Designing a nanobody against a DUF1653 domain-containing protein

The target is a DUF1653 domain-containing protein from an Alphaproteobacteria bacterium, and the sequence used here may be just one domain of it. The site combines strands, their neighbouring loops and a helical stretch near the C-terminus.

Target sequence: MKTLETYKHYKGGLYIKLYEALHTETNEELVIYACAVRGEIFARPKSQFYADIQEGDYSGPRFQLINHGMSKEDARTFLKEEF

The starting binder is a 123-residue nanobody (VHH): QVQLVESGGGLVQAGGSLRLSCAASGRISSDYAMAWFRQAPGKEREFVAAVWWFGITDYADSVKGRFTISRDNAKNTVFLQMNSLKPEDTAVYYCAAIDADKNVDRQEDVDYWGQGTQVTVSS

This is the structural model for those sequences.
Amino acid sequence: MKTLETYKHYKGGLYIKLYEALHTETNEELVIYACAVRGEIFARPKSQFYADIQEGDYSGPRFQLINHGMSKEDARTFLKEEF
Amino acid sequence: QVQLVESGGGLVQAGGSLRLSCAASGRISSDYAMAWFRQAPGKEREFVAAVWWFGITDYADSVKGRFTISRDNAKNTVFLQMNSLKPEDTAVYYCAAIDADKNVDRQEDVDYWGQGTQVTVSS
């Protein structure tokens, strides 16, 4: 069974990666992800999602992988969403 | 208003184990991640581990594989199981509650601190 990855954002918050998508107008690859606490859905260019960044004193990944064993069933329960 | 009270600290030989507990007074909602920080003499308080309401965890690299954080939402209690303790783990350990939308590993973002419990690991 395929599992989902969970990431910590450098400004805070816990996020679940849901999909990768292709933007049909620009051909840009996107990551589709959700806030684990509030369930809101976001899209971000894949290159930016996986980028290292430098902001103020922080230098490191924009999204840091912290879990890769979450089942889709658990994610639906945590997000209170159908997807 | 939330009060956090740590317990379970003490003196232990290197290689030993301790289990810390943090009891919260008042309701800790799913809007809070719970964490442990520690502070050795002369050093800044540093992140140890965090657990979100759903049981997802994060750890500082220095403790990964040796420490396990957990929370019992029904009892409003957070635990830190510390195994394979090293003298470098000697510190005052603080329980913390942080808004889950903030950086749980930044002491500046902590909303509530416990009083701390001393852990001393002798060589």

Residues are numbered sequentially along each chain, not by an antibody scheme. All structures and outcomes here are computed, and none has been tested at the bench. Each mutant is built on the best design so far, the current lead, and compared with it. At first that is the starting nanobody, which cannot be placed on the target with confidence.

N103L, in CDR3, is predicted to strengthen binding. With Asn103 there is no reliable complex to inspect, whereas Leu103 rests against the target's Lys11 and Gly12. Glycine leaves the backbone accessible and lysine has a long aliphatic stem, so this patch plausibly suits a hydrophobic side chain better than a polar amide. The mutant becomes the current lead.

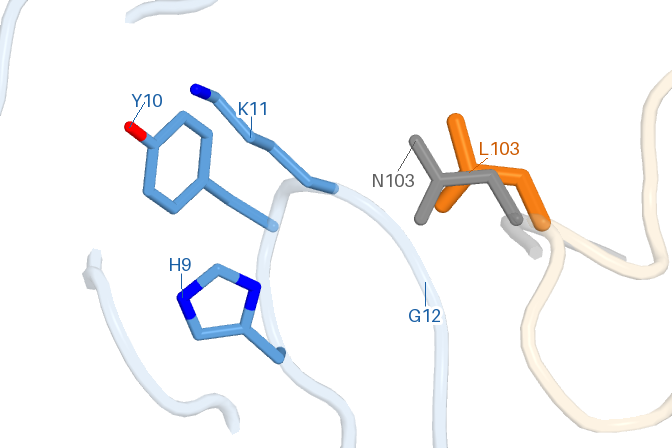
N103L is shown beside the target's Tyr10, Lys11 and Gly12, with the old side chain gray, the new one orange and target residues blue. Dashes in these pictures mark polar contacts in a single prediction; the description keeps to bonds found in a majority of the models.

D58Y/K102N/L103W changes one CDR2 and two CDR3 positions, and the predicted effect is strongly negative. In the lead, Asp58 forms a salt bridge with the target's Lys8, Lys102 grazes target Gly12 and Gly13, and Leu103 covers target Lys11 and Gly12. The mutant has no dependable binding mode. Losing the charge pair and adding a bulky indole are both reasonable suspects, but their effects cannot be separated here.

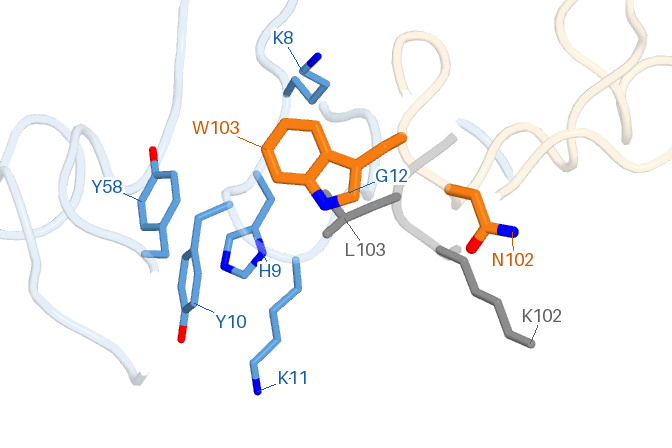
L103W and K102N are shown near the target's Lys8, Tyr10, Lys11 and Gly12.

In CDR2, F54V has a positive predicted effect. Phe54 lies against the target's Met70 and Phe78, and the smaller valine keeps both partners, while the binder's Trp52 gains a contact with target Lys8. Trimming the ring may let the loop settle more comfortably without giving up the hydrophobic patch. F54V joins N103L in the current lead.

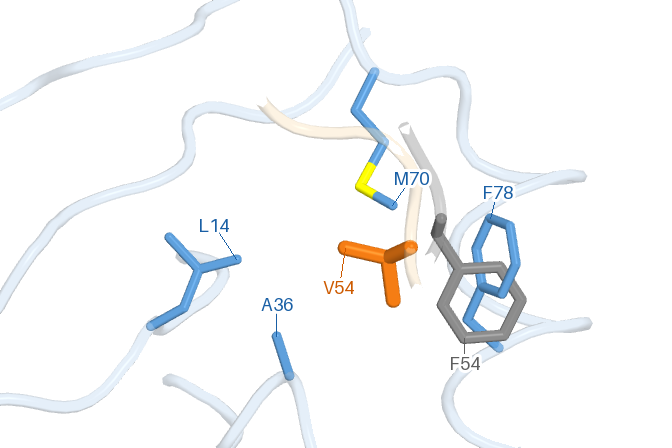
F54V is shown with the target's Leu14, Ala36, Met70 and Phe78.

V54P, at the same position, is predicted to weaken binding. Proline meets the target's Met70 and Phe78 just as valine does, so the contacts do not explain the loss. Its restricted backbone and missing amide hydrogen may fit this part of CDR2 poorly. Val54 stays.

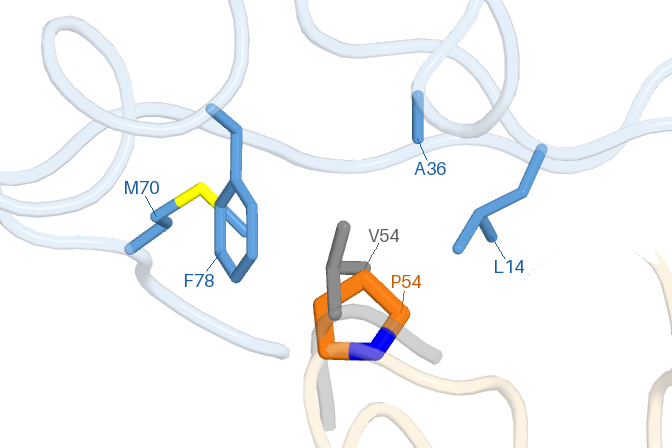
V54P is shown among the target's Leu14, Ala36, Met70 and Phe78.

For I56V, also in CDR2, the predicted effect is about neutral. Ile56 reaches the target's Thr6, Leu14, Ile66 and Asn67, while valine, one carbon smaller, keeps only Leu14 and Ile66. This suggests that the hydrophobic partners matter more than the polar ones. With no clear gain, the lead keeps Ile56.

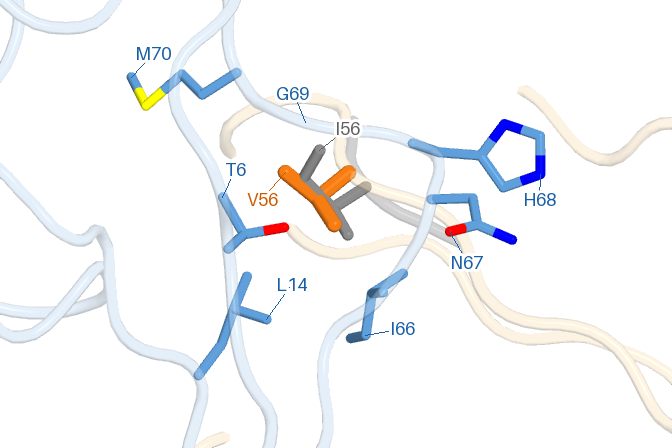
I56V is shown with the target's Thr6, Leu14, Ile66 and Asn67.

Back in CDR3, L103F is predicted to weaken binding greatly. Leucine sits on the target's Lys11 and Gly12, but with phenylalanine the nanobody no longer has a convincing placement. Hydrophobicity alone is evidently not enough, and a rigid aromatic ring may be the wrong shape for this loop. That also fits the earlier triple mutant containing Trp103. Leu103 is retained.

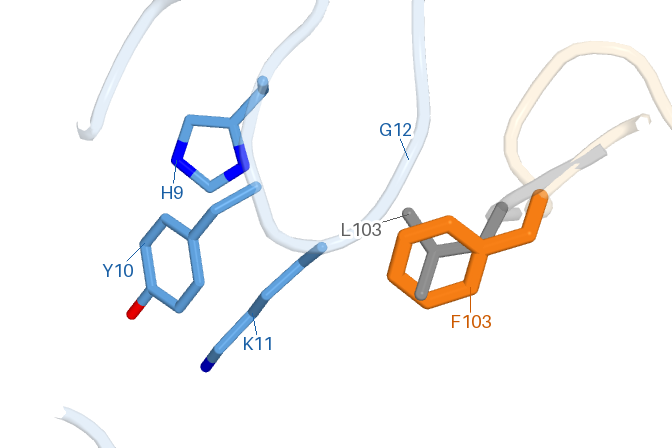
L103F is shown beside the target's His9, Tyr10, Lys11 and Gly12.

V54I leaves predicted binding essentially unchanged. Isoleucine preserves valine's contacts with the target's Met70 and Phe78 and extends to Leu14, but the extra reach brings no evident benefit. Position 54 seems content with either beta-branched aliphatic residue, in preference to phenylalanine or proline. The lead continues with valine.

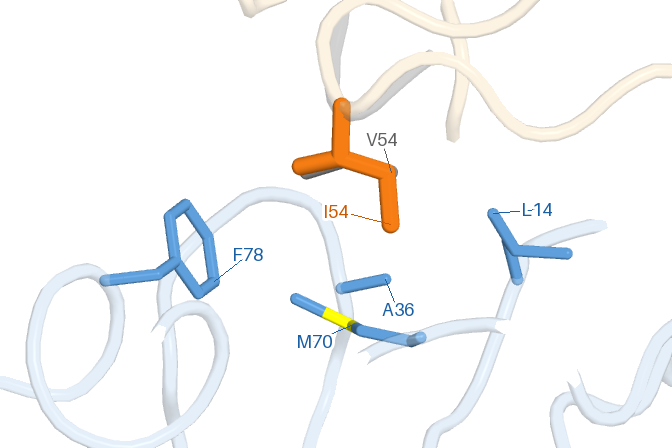
V54I is shown next to the target's Leu14, Ala36, Met70 and Phe78.

T57P, in CDR2, is predicted to strengthen binding. Thr57 only brushes the target's Ile66, whereas Pro57 lies against target His68. The binder's Ile56 meanwhile loses its contact with target Asn67. A proline ring can pack well on an imidazole, and it may also hold the loop in a useful shape. Compare V54P: the same residue type has opposite predicted effects a few positions apart. The current lead now carries F54V/T57P/N103L.

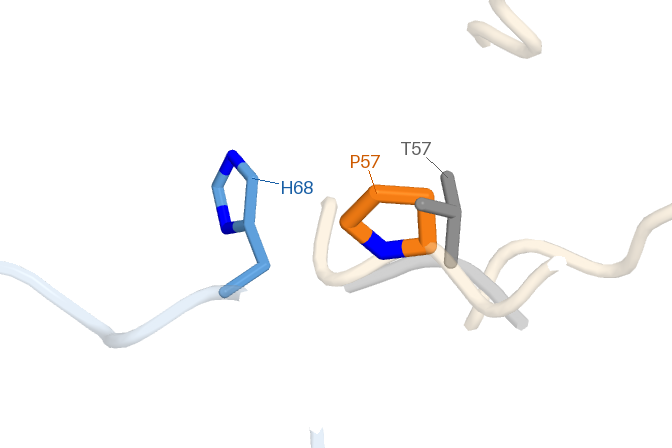
T57P is shown with the target's His68.

The predicted effect of V54I/P57V/A100V, spanning CDR2 and CDR3, is strongly negative. Position 54 keeps the target's Phe78 but loses Met70, position 57 trades target His68 for a glancing contact with Ile66, and the binder's Asp58 stops packing against target Lys8. There are gains too. Val100 keeps alanine's contact with target Val37 and adds a backbone hydrogen bond to target Gly13, binder Ile56 regains target Asn67, and binder Asp105 forms a salt bridge with target Lys8. New contacts clearly do not guarantee a better design. Since V54I was neutral alone, albeit before Pro57 arrived, suspicion leans toward the other two mutations or the combination. None is kept.

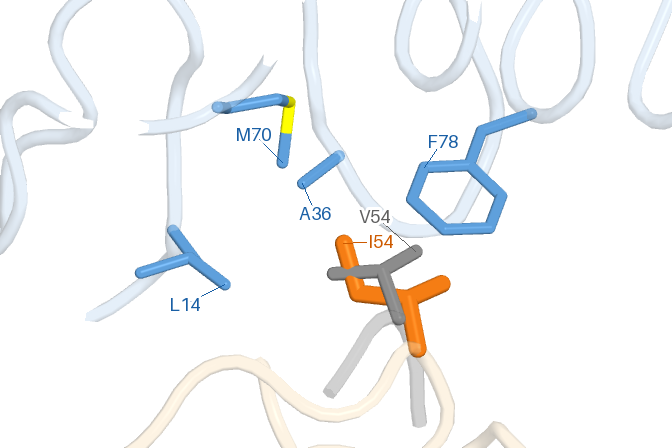
The V54I mutation of this mutant is shown with the target's Leu14, Met70 and Phe78.

S30P/P57S/D58N, across CDR1 and CDR2, is predicted to weaken binding by a wide margin. Position 30 skims the target's Val37 with either residue. Ser57 gives up target His68 and only just reaches Ile66, while Asn58 replaces the packing and salt bridge on target Lys8 with faint contacts to Lys8 and Ile66. The binder's Ala100 also comes away from target Val37. Asparagine is about the size of aspartate but uncharged, so the lost ion pair is a plausible contributor, though not an isolated one. The lead is unchanged.

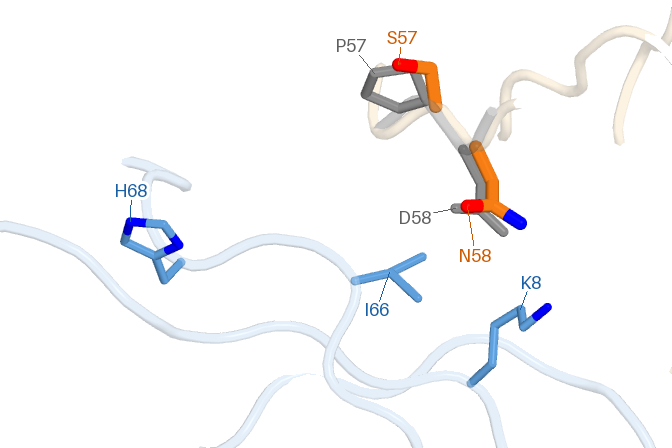
D58N and P57S are shown with the target's Lys8, Ile66 and His68.

D58G on its own has a large negative predicted effect. Asp58 both leans on the target's Lys8 and pairs with its charge, and with glycine no trustworthy complex emerges. This single mutation shows that position 58 matters in its own right. Loss of the salt bridge is the likeliest reason, although glycine could also loosen the backbone. Asp58 stays.

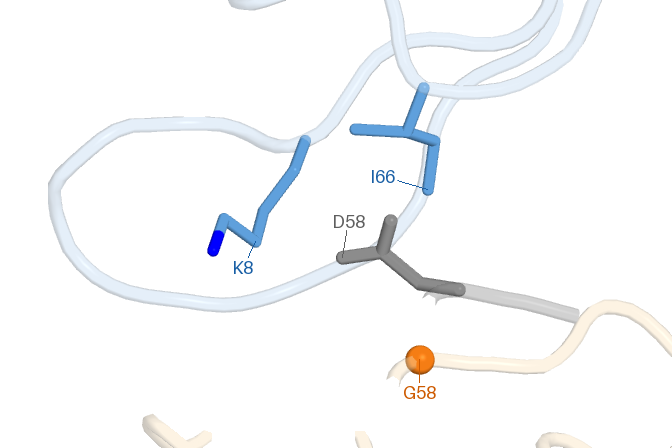
D58G is shown near the target's Lys8 and Ile66.

In CDR3, A100S is predicted to weaken binding. The alanine methyl sits against the target's Val37, whereas serine makes only marginal contact with target Gly13, Leu14 and Val37. CDR2 is affected as well, with Pro57 losing target His68 and Ile56 regaining target Asn67. A hydroxyl is probably a poorer match for the nonpolar valine, and the whole nanobody may shift a little in response. The lead keeps Ala100.

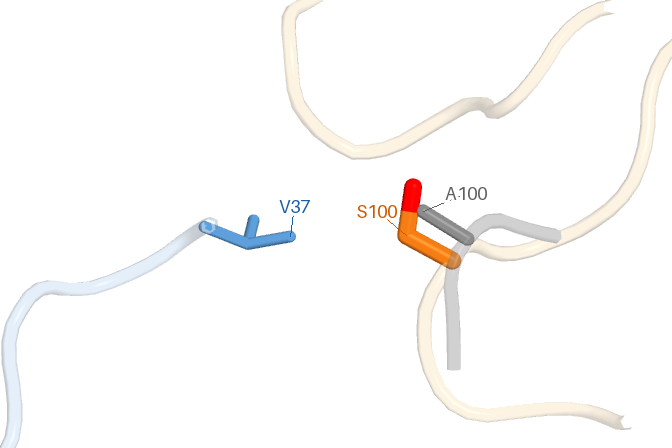
A100S is shown beside the target's Val37.

With S30D, in CDR1, the predicted effect is negative. Serine and aspartate both just skim the target's Val37, so the contacts offer no explanation. One possibility is that a negative charge is unwelcome near this part of the target. The mutation is dropped.

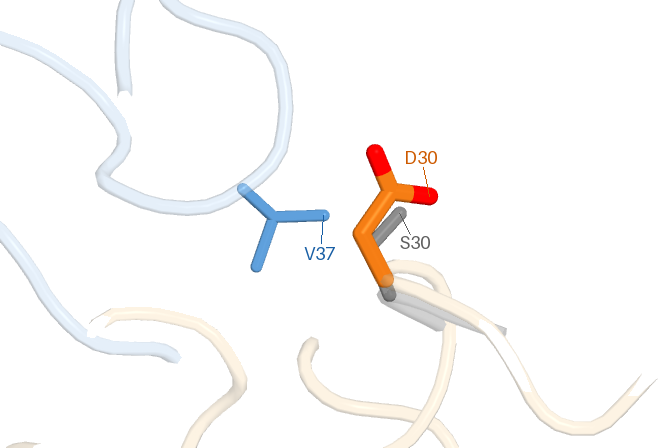
S30D is shown with the target's Val37.

W52V/D58Y/K102N is predicted to weaken binding severely. In the lead, Trp52 in CDR2 covers the target's Lys8 and Leu14, Asp58 pairs with that same lysine, and Lys102 lightly touches target Lys11, Gly12 and Gly13. The mutant cannot be positioned reliably. Removing both the aromatic surface and the counter-charge around target Lys8 could account for this, but the separate cost of W52V is unknown. The lead stands.

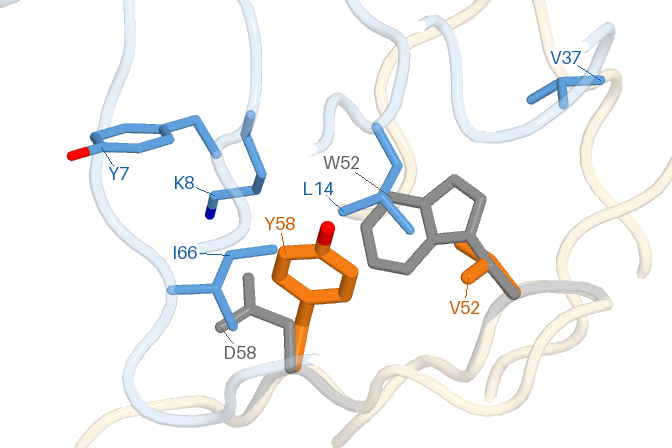
W52V and D58Y are laid onto the current lead's pose, near the target's Lys8, Leu14 and Ile66.

For W52D/I56V/D101H, the predicted effect is also strongly negative. Besides Trp52 on the target's Lys8 and Leu14, it alters Ile56, which at this stage touches target Thr6, Leu14, Ile66 and Met70. It also replaces Asp101 in CDR3, which has a backbone hydrogen bond to target Gly13 and a salt bridge with target Arg38. Again no credible binding mode results. I56V was tolerated earlier, and swapping a large indole for a small acid beside a leucine looks costly, but D101H may contribute too. Nothing is carried forward.

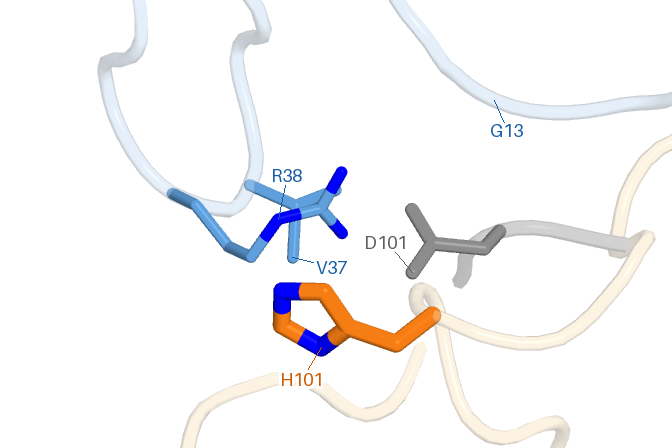
D101H is overlaid on the current lead's pose, with the target's Gly13, Val37 and Arg38.

K102L, in CDR3, is predicted to weaken binding. Lysine and leucine make the same slight contacts with the target's Lys11, Gly12 and Gly13, leaving the cause unclear. If the position faces mostly solvent, leucine would add exposed hydrophobic surface with little to bury it against. Lys102 remains.

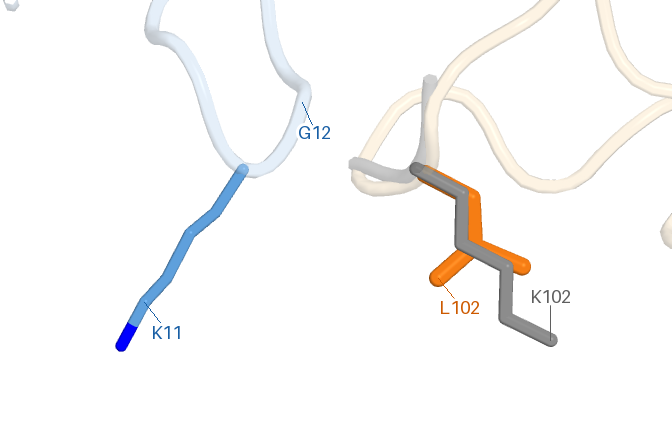
K102L is shown near the target's Lys11 and Gly12.

S29T/S30R/D101L, in CDR1 and CDR3, is predicted to strengthen binding. Position 29 has no consistent target contact as serine or threonine. Where Ser30 only grazed the target's Val37, Arg30 forms a salt bridge with target Glu82 on the helix, and a nearby acid would also fit the poorer showing of S30D. Leu101 gives up aspartate's hydrogen bond to target Gly13 and its salt bridge with target Arg38, and instead lies against Val37 and Arg38, presumably using the arginine's aliphatic stem. The new charge pair, the new packing or both could be responsible. All three mutations enter the current lead.

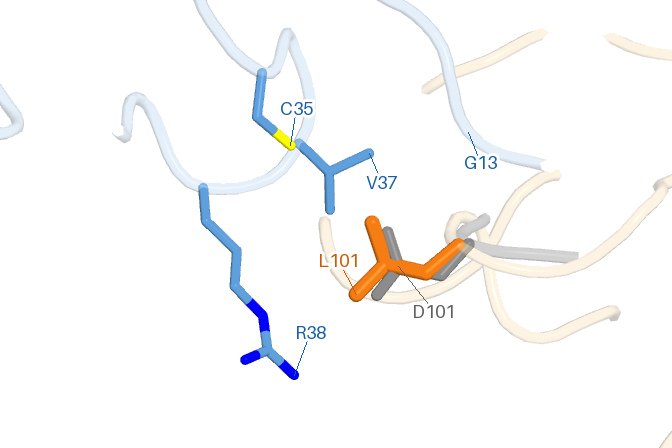
D101L is shown with the target's Gly13, Cys35, Val37 and Arg38.

The best design overall is therefore S29T/S30R/F54V/T57P/D101L/N103L. It is predicted to bind far better than the starting nanobody, and its interface is modelled with confidence.

Final sequence: QVQLVESGGGLVQAGGSLRLSCAASGRITRDYAMAWFRQAPGKEREFVAAVWWVGIPDYADSVKGRFTISRDNAKNTVFLQMNSLKPEDTAVYYCAAIDALKLVDRQEDVDYWGQGTQVTVSS

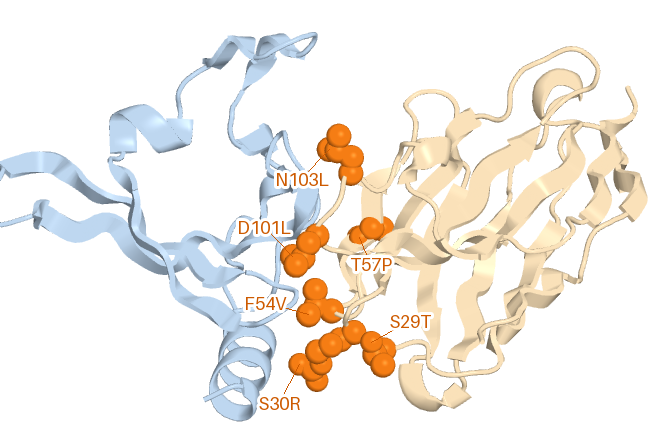
The whole final complex is shown with the target pale blue, the binder pale orange and the side chains that differ from the start as orange spheres.

For this target, the predictions favor a largely hydrophobic interface built from CDR2 and CDR3, supported by well-placed charges. In CDR2, they favor an acid at position 58 to pair with the target's Lys8, with Trp52 alongside on Lys8 and Leu14, although that tryptophan was only ever changed in combination. Position 54 suits valine or isoleucine against target Met70 and Phe78, position 56 takes either of those against target Leu14 and Ile66, and position 57 does best with proline on target His68.

In CDR3, the predictions favor alanine at position 100 against the target's Val37 and leucine at 103 against its Lys11 and Gly12. Leu101 on target Val37 and Arg38, and Arg30 reaching from CDR1 to target Glu82, are supported as part of one combined change. The things to avoid, on the same computed evidence, are removing the acid at binder position 58, an aromatic ring at 103, phenylalanine or proline at 54, serine at 100, aspartate at 30 and leucine at the lightly engaged position 102.